# A nanobody against a Herbaspirillum HEAT repeat domain-containing protein

Target sequence: MYKLYDEYLGRDFSSDYWSDEGISQAGLILSRFTDSDWSALATSCLGKPEKWGIRCAETLGDIQSYNAILVLLQLLKSVNSDIRVAVLDSIRSHLSSAAYISPHVQEITDAVAQIRESRGVDHIVNLVLTSIEKQMVRLQMG

Starting nanobody, numbered sequentially along the chain: DVQLQESGGGLVQAGGSLRLSCAASGSISKFLALGWWRQAPGKEREFVARILSLEAIFLADSVKGRFTISIDSAENTLALQMNRLKPEDTAVYYCFAGGQDPYWGQGTQVTVSS

The two are predicted to dock like this:
């Protein structure tokens, strides 16, 4: 299943097709991932192009598996700030899963701080970062 | 359901060494992530070491050069070798395995006296 997912994310989709069908179809492929498919994704995801990385982050936001969090955290190590922002946006979808997120609060918090320090005045990105910070405080308060 | 059991904790003098071990009820090779976190009294649980996909090793800056994480596939165990221990390494150490869901061990106490 990993090879199918990798090839699918690399296709030349329009923005409308990706939003309407692409994310959902990639989610169906992910729903069939084995342990070895998740391992292949985690070890390869940082070597992929920007568009692929953003699509990967977007498709992991709705996956009900801790494996999705682990791959998102791997993508959070990307040198590409647009990928890191997409990852943080998808992590917001998982923040209701305290057991999944609480071990990683420091890593997520550090990534938020790094983006704020390195980016200018992108208002939309700042709204995403602020939302994550509020939810991190709530997770720690219990 | 996966059960994790730590062993090897105890009391040691500063500068000493301990080796922690973690046994799992199922194959540890199935987990995308294996690792160790620790929690000192009055502090939040903090990351110590992780292996991703049985290959990539990550260490907290505070333990780099002193701690080594490893897997024994034949024994189905995760290990943490802790050298040149300091009083600030005193904590409960938790084994961690993450795949479909995250699993934690019960913890083992490590106490480093000055």
């Amino acid at each position: 299943m990993y090879k199918l997912y990798d090839e699918y994310l690399g296709r030349d989709f329009s923005s409308d097709y990706w939003s309407d069908e692409g994310i959902s179809q990639a989610g169906l492929i992910l729903s069939r991932f084995t342990d070895s498919d998740w391992s292949a994704l985690a070890t390869s995801c940082l070597g992929k192009p920007e568009k692929w990385g953003i699509r990967c982050a977007e498709t992991l936001g709705d996956i009900q598996s801790y494996n999705a969090i682990l791959v998102l955290l791997q993508l959070l190590k990307s040198v590409n700030s647009d990928i890191r922002v997409a990852v943080l946006d998808s992590i917001r979808s998982h923040l209701s899963s305290a057991a999944y997120i609480s071990p990683h609060v420091q890593e997520i918090t550090d990534a938020v701080a790094q983006i704020r320090e390195s980016r200018g005045v992108d208002h939309i990105v700042n709204l995403v970062l602020t939302s994550i910070e509020k939810q991190m405080v709530r997770l720690q308060m219990g | 359901d996966v059960q994790l059991q730590e062993s090897g904790g105890g009391l040691v003098q500063a500068g000493g060494s301990l080796r922690l071990s973690c046994a799992a009820s199922g194959s540890i090779s199935k987990f995308l992530a294996l690792g160790w976190w620790r929690q000192a009294p009055g502090k939040e649980r903090e990351f110590v070491a992780r292996i991703l996909s049985l290959e990539a090793i990550f260490l907290a800056d505070s333990v780099k050069g002193r701690f080594t994480i490893s897997i024994d596939s034949a024994e189905n165990t995760l290990a943490l070798q802790m050298n040149r221990l300091k009083p600030e390494d005193t904590a409960v150490y938790y084994c961690f395995a993450g795949g479909q869901d995250p699993y934690w061990g019960q913890g083992t106490q490590v106490t480093v006296s000055s």

All structures and effects on binding described here were computed, not measured.

## CDR2 and CDR3 near target Lys77 and Tyr66

The first candidate, Arg50Trp + Phe96Leu + Asp101Gly, was predicted to be strongly deleterious relative to the starting baseline. Binder Arg50 had formed a salt bridge with target Glu107, Phe96 had rested against target Tyr66, and Asp101 had hydrogen-bonded to target Tyr100. With all three replaced, no reliable binding arrangement emerged, and no single mutation could be blamed.

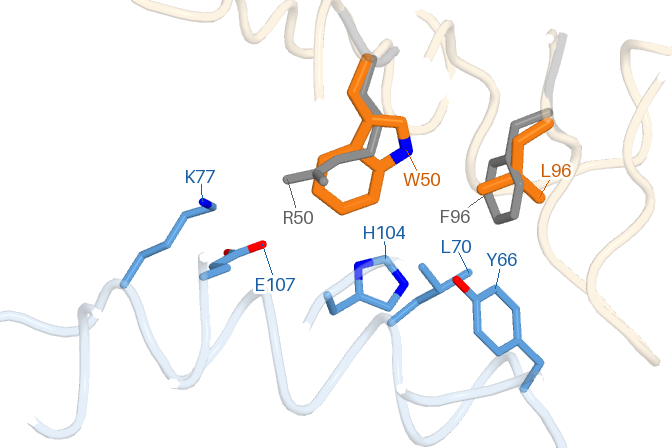
Arg50Trp and Phe96Leu overlaid on the baseline pose, with old side chains gray, new ones orange, and target Tyr66, Lys77 and Glu107 blue. Here and below, any dashes link polar atoms that lie close in one sampled model; some don't hold up in repeat predictions, and the text doesn't count them.

Phe58Asp made the nanobody far more likely to bind, by the model. The CDR2 phenylalanine had lain against target Lys77, whereas aspartate formed a salt bridge with it, suggesting that this lysine was better served by an opposite charge than by a ring. Binder Leu32 also gained contact with target Trp38, and binder Leu52 with target Ala42. This candidate became the baseline.

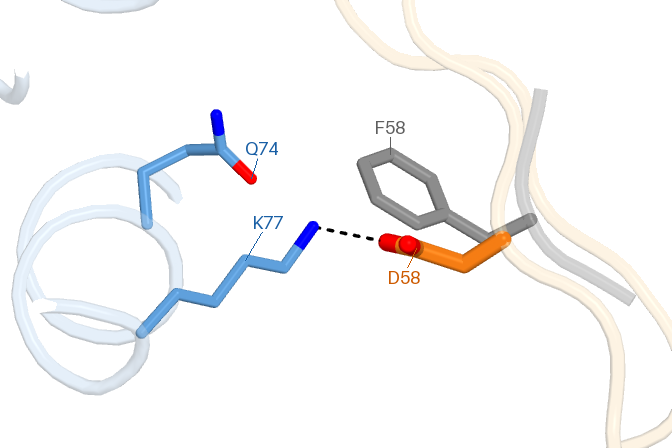
Phe58Asp beside target Gln74 and Lys77.

## CDR3 along target Gln64 to Asn67

Ser53Gly + Gln100Lys + Asp101Glu was predicted to be deleterious and was set aside. Glycine gave up the hydrogen bonds from binder Ser53 to target Ser39. Binder Gln100 had engaged target Gln64, Ser65, Tyr66 and Tyr100, but lysine kept only the backbone bond to Tyr66. Glutamate preserved the aspartate's bond to target Tyr100, so the visible losses lay mainly with the other mutations.

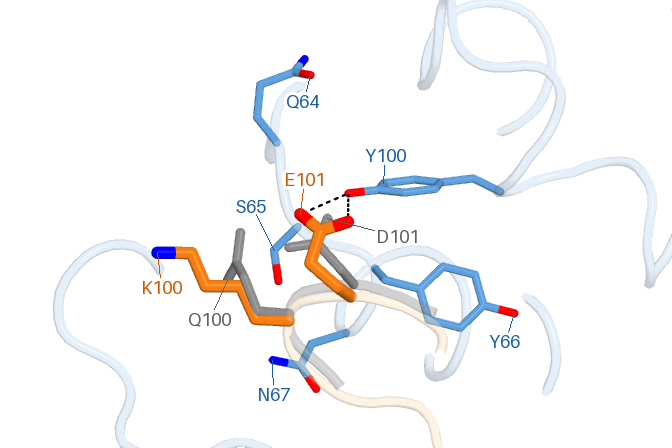
Gln100Lys and Asp101Glu with target Gln64 to Asn67 and Tyr100.

With Gly98Ser, the model found binding far less likely. Glycine had only grazed target Tyr66 and Leu70; serine pressed against that tyrosine, while binder Leu32 lost target Ala42. Even a small side chain may have crowded this spot or altered the loop's shape.

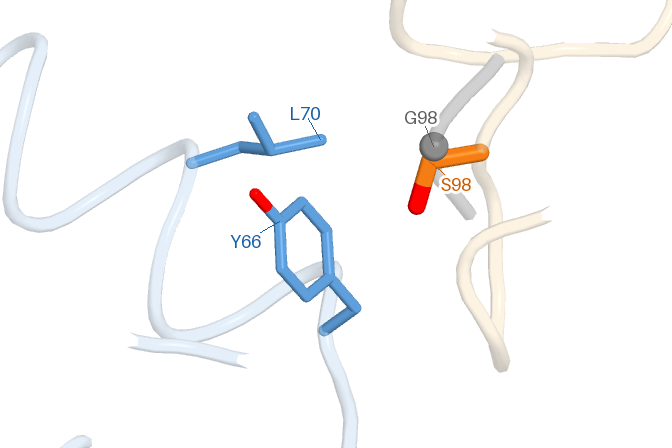
Gly98Ser near target Tyr66 and Leu70.

The predicted effect of Gln100Ser was neutral, and the baseline kept glutamine. Serine lost the contacts with target Gln64 and Ser65 but retained the backbone hydrogen bonds to target Tyr66 and Tyr100. The main chain probably did most of the work here.

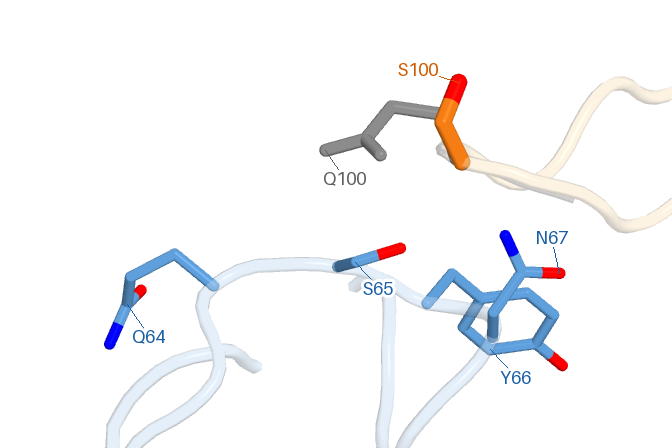
Gln100Ser alongside target Gln64, Ser65, Tyr66 and Asn67.

Phe96Tyr was strongly deleterious in the prediction. Phenylalanine had packed against target Tyr66, and adding one hydroxyl left the nanobody without a dependable placement. The site may have lacked either the room or the hydrogen-bond partner that a buried hydroxyl needs.

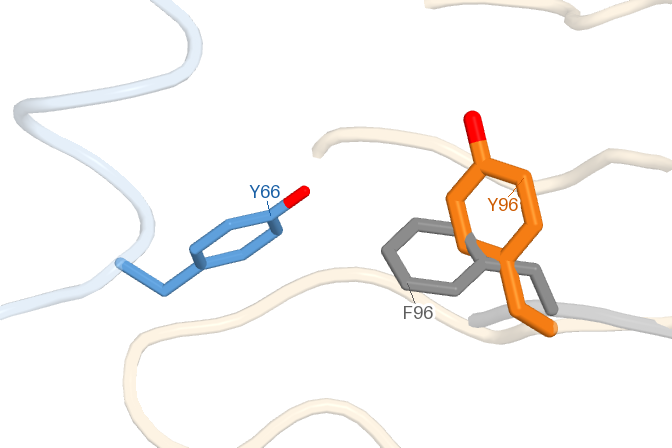
Phe96Tyr superimposed on the baseline pose beside target Tyr66.

## The helical surface around target Ala42 and Leu70

Leu32Asp + Ala33Thr + Leu52Glu was far less likely to bind, by the model, and yielded no convincing complex. Binder Leu32 had nestled among target Trp38, Ser39, Ala42, Asn67 and Leu70, with Ala33 also on target Leu70 and Leu52 on target Ala42 and Gln74. Carboxylates are costly to strip of water, which plausibly made them poor substitutes for the leucines.

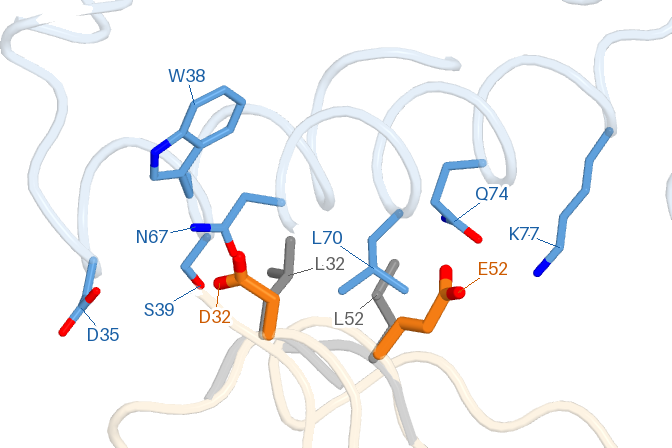
Leu32Asp and Leu52Glu overlaid on the baseline pose near target Trp38, Ser39, Leu70 and Gln74.

A large deleterious effect was predicted for Glu55Tyr + Asp58Gln + Phe96Gln. Binder Glu55 had touched target Thr43, Asp58 had paired with target Lys77, and Phe96 had met target Tyr66. Removing both the paired charge and the ring was a plausible cause, but the modelled complex was too uncertain to show new contacts.

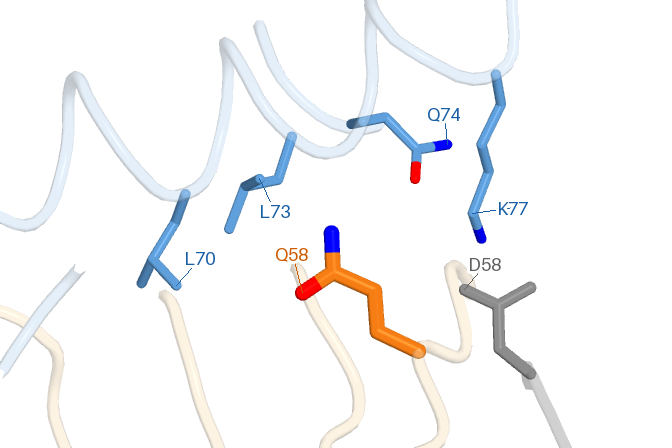
Asp58Gln with target Leu70, Leu73, Gln74 and Lys77.

Ala33Met was predicted to be beneficial and joined Phe58Asp in the baseline. Like alanine, the CDR1 methionine contacted target Leu70, and binder Phe96 now also reached target Pro103. The longer, flexible, nonpolar side chain probably filled space that alanine had left open.

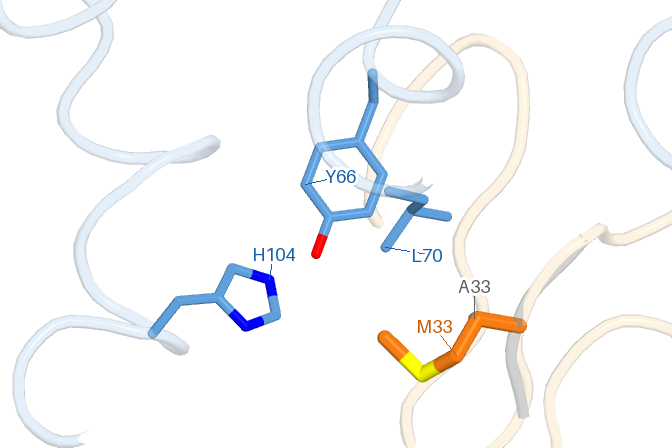
Ala33Met among target Tyr66, Leu70 and His104.

## CDR3 and CDR1 near target Tyr100 and Asn67

By the model, Asp101Lys made binding far less likely. Aspartate's hydrogen bond to target Tyr100 disappeared, and lysine scarcely reached the target. Binder Gln100 also lost target Gln64 and Ser65, and binder Phe96 lost target Pro103, suggesting that the longer, oppositely charged residue unsettled CDR3 more widely.

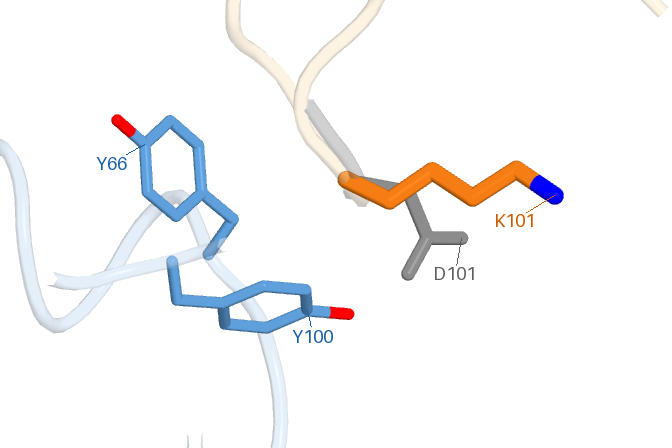
Asp101Lys near target Tyr66 and Tyr100.

Leu32Arg + Arg50Met + Gly99Asp was predicted to be severely deleterious, and the candidate could not be placed reliably. It put a charge into binder Leu32's largely nonpolar site, removed the salt-bridge partner of target Glu107, and added a side chain where binder Gly99 had bonded backbone to backbone with target Asn67. Any of these could have contributed.

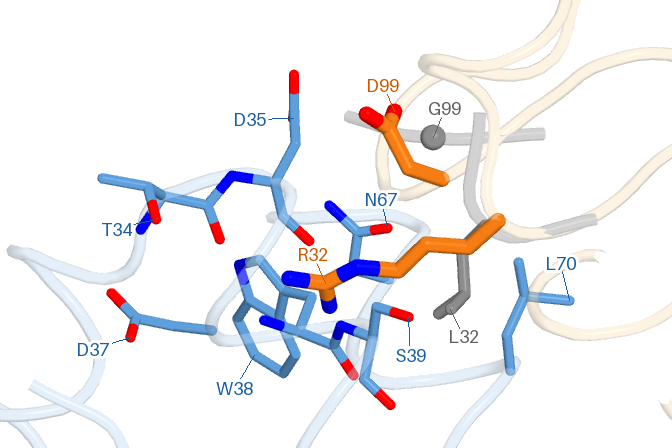
Leu32Arg and Gly99Asp laid onto the baseline pose near target Asp35, Trp38, Asn67 and Leu70.

The model rated Lys30Gln + Met33Tyr + Asp101Phe much less likely to bind. Binder position 30 still only skimmed target Asp35, tyrosine remained on target Leu70, and phenylalanine traded the hydrogen bond to target Tyr100 for packing. Elsewhere, binder Trp37 lost target Pro103 and His104, and binder Leu32 lost target Trp38. One or both new rings may have wedged the surfaces apart.

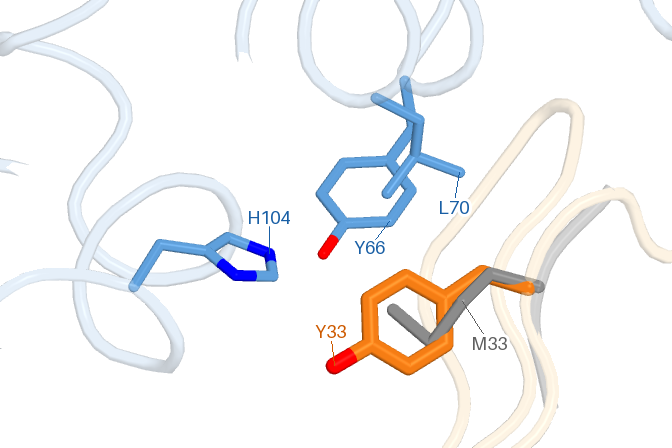
Met33Tyr among target Tyr66, Leu70 and His104.

## CDR2 and CDR3 across target Asp35 to Thr43 and Lys77

Ser53Ala was predicted to be deleterious, so the baseline kept serine. Alanine still touched target Ser39 but could not hydrogen-bond to it. Binder Glu55 gained contact with target Thr43, apparently too little to compensate.

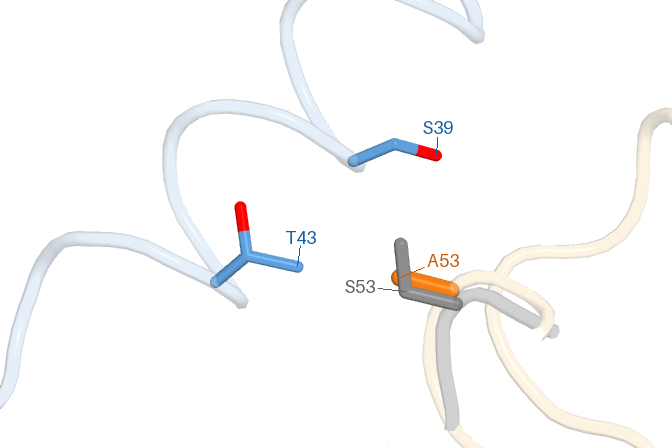
Ser53Ala beside target Ser39 and Thr43.

For Leu52His, the prediction was strongly deleterious. Histidine kept leucine's contact with target Gln74 but not with target Ala42, and neighbouring binder Ser53 lost its bond to target Ser39. A flat, polar ring seemed a poor match for a small nonpolar patch.

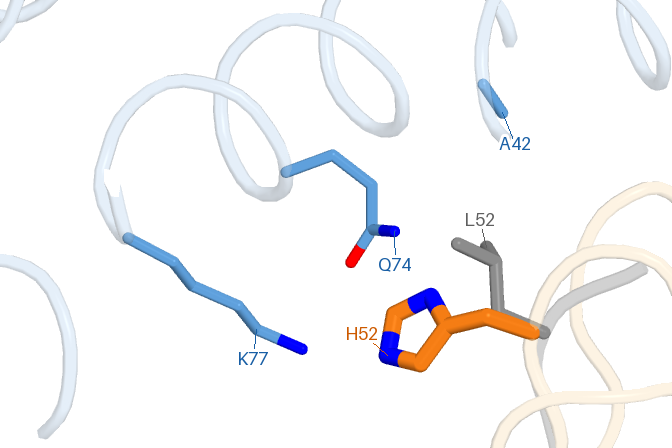
Leu52His with target Ala42, Gln74 and Lys77.

Gly99Tyr left the nanobody far less likely to bind, by the model. Tyrosine hydrogen-bonded to target Asp35 and leaned on target Asn67, replacing glycine's backbone bond. Meanwhile, binder Leu32 lost target Ser39 and Ala42, and binder Asp58 left target Lys77 and approached the like-charged target Glu107. Accommodating the ring apparently shifted the nanobody, buying local contacts at the expense of distant ones.

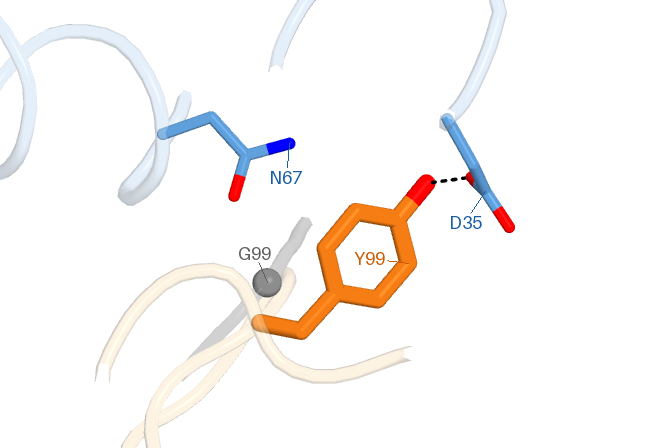
Gly99Tyr next to target Asp35 and Asn67.

Leu52Phe + Gly99Thr + Asp101Ser had a deleterious predicted effect. Phenylalanine exchanged target Ala42 for Leu70 while staying on target Gln74, and threonine preserved the backbone bond to target Asn67. Serine lost the bond to target Tyr100, and binder Gln100 let go of target Gln64 and Ser65. These losses echoed Asp101Lys, although the mutations' effects could not be separated.

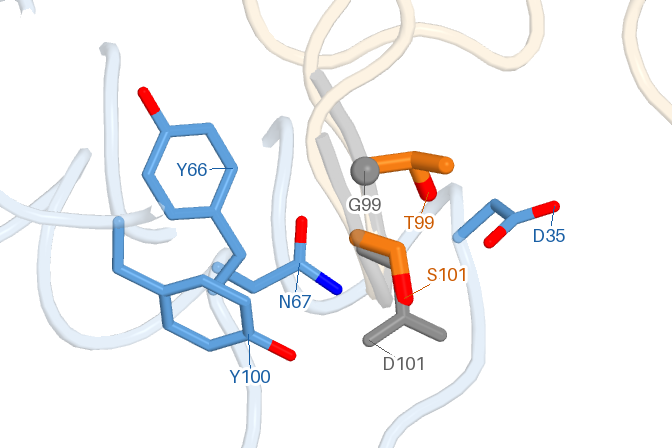
Gly99Thr and Asp101Ser with target Asp35, Tyr66, Asn67 and Tyr100.

Arg50Lys was about as likely to bind as the baseline, by the model, and was not adopted. Lysine stayed near the like-charged target Lys77 and lost arginine's salt bridge to target Glu107, implying that this bridge contributed little overall.

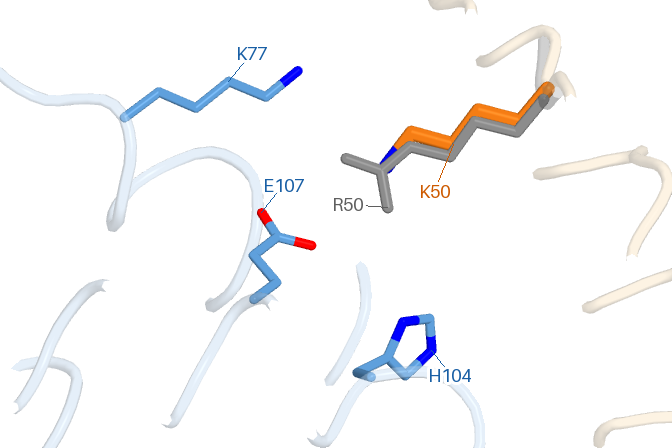
Arg50Lys among target Lys77, His104 and Glu107.

Ser53Ala + Leu54Arg + Ala56Ile was predicted to be beneficial and became the baseline. Alanine at binder position 53 again traded a hydrogen bond for packing against target Ser39, and position 54 had no lasting contact before or after. Isoleucine reached target Thr43, which binder Ala56 had not, and binder Glu55 touched it too. Since Ser53Ala alone had been deleterious, the gain presumably depended on its companions, perhaps on isoleucine's added nonpolar surface, but neither was tested alone.

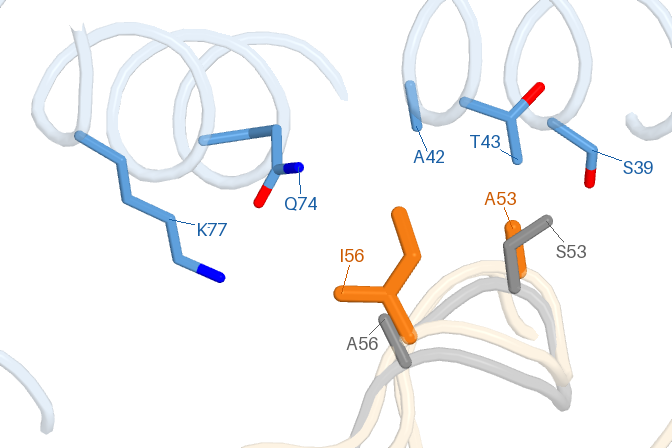
Ser53Ala and Ala56Ile with target Ser39, Ala42 and Thr43.

## The interface as a whole

The best design, Ala33Met + Ser53Ala + Leu54Arg + Ala56Ile + Phe58Asp, had a confidently modelled interface and was predicted to be far more likely to bind than the starting nanobody.

Final sequence: DVQLQESGGGLVQAGGSLRLSCAASGSISKFLMLGWWRQAPGKEREFVARILAREIIDLADSVKGRFTISIDSAENTLALQMNRLKPEDTAVYYCFAGGQDPYWGQGTQVTVSS

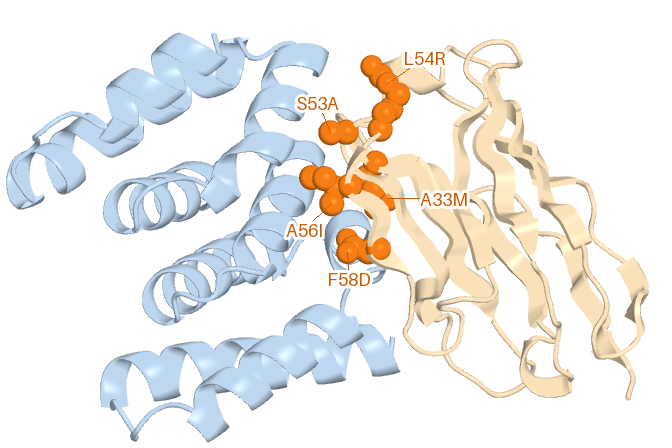
The final complex, with the target pale blue, the binder pale orange and side chains that differ from the start as orange spheres.

The predictions favored nonpolar binder side chains against the target's helices: leucines at 32 and 52, methionine at 33 and possibly isoleucine at 56. Beside these, they favored aspartate at 58 opposite target Lys77. In CDR3, they preferred phenylalanine at 96, glycines at 98 and 99, and backbone hydrogen bonds from 99 and 100 to target Asn67 and Tyr66. Framework Trp37 and Trp104, never mutated, covered target Pro103. Aspartate remained the safest choice at binder position 101, although its hydrogen bond was not among the final contacts, while position 50 tolerated lysine and 100 tolerated serine.

By the model, the binder changes to avoid were polar or charged replacements for the two leucines, a hydroxyl on the ring at 96, added bulk at 98 or 99, and lysine at 101.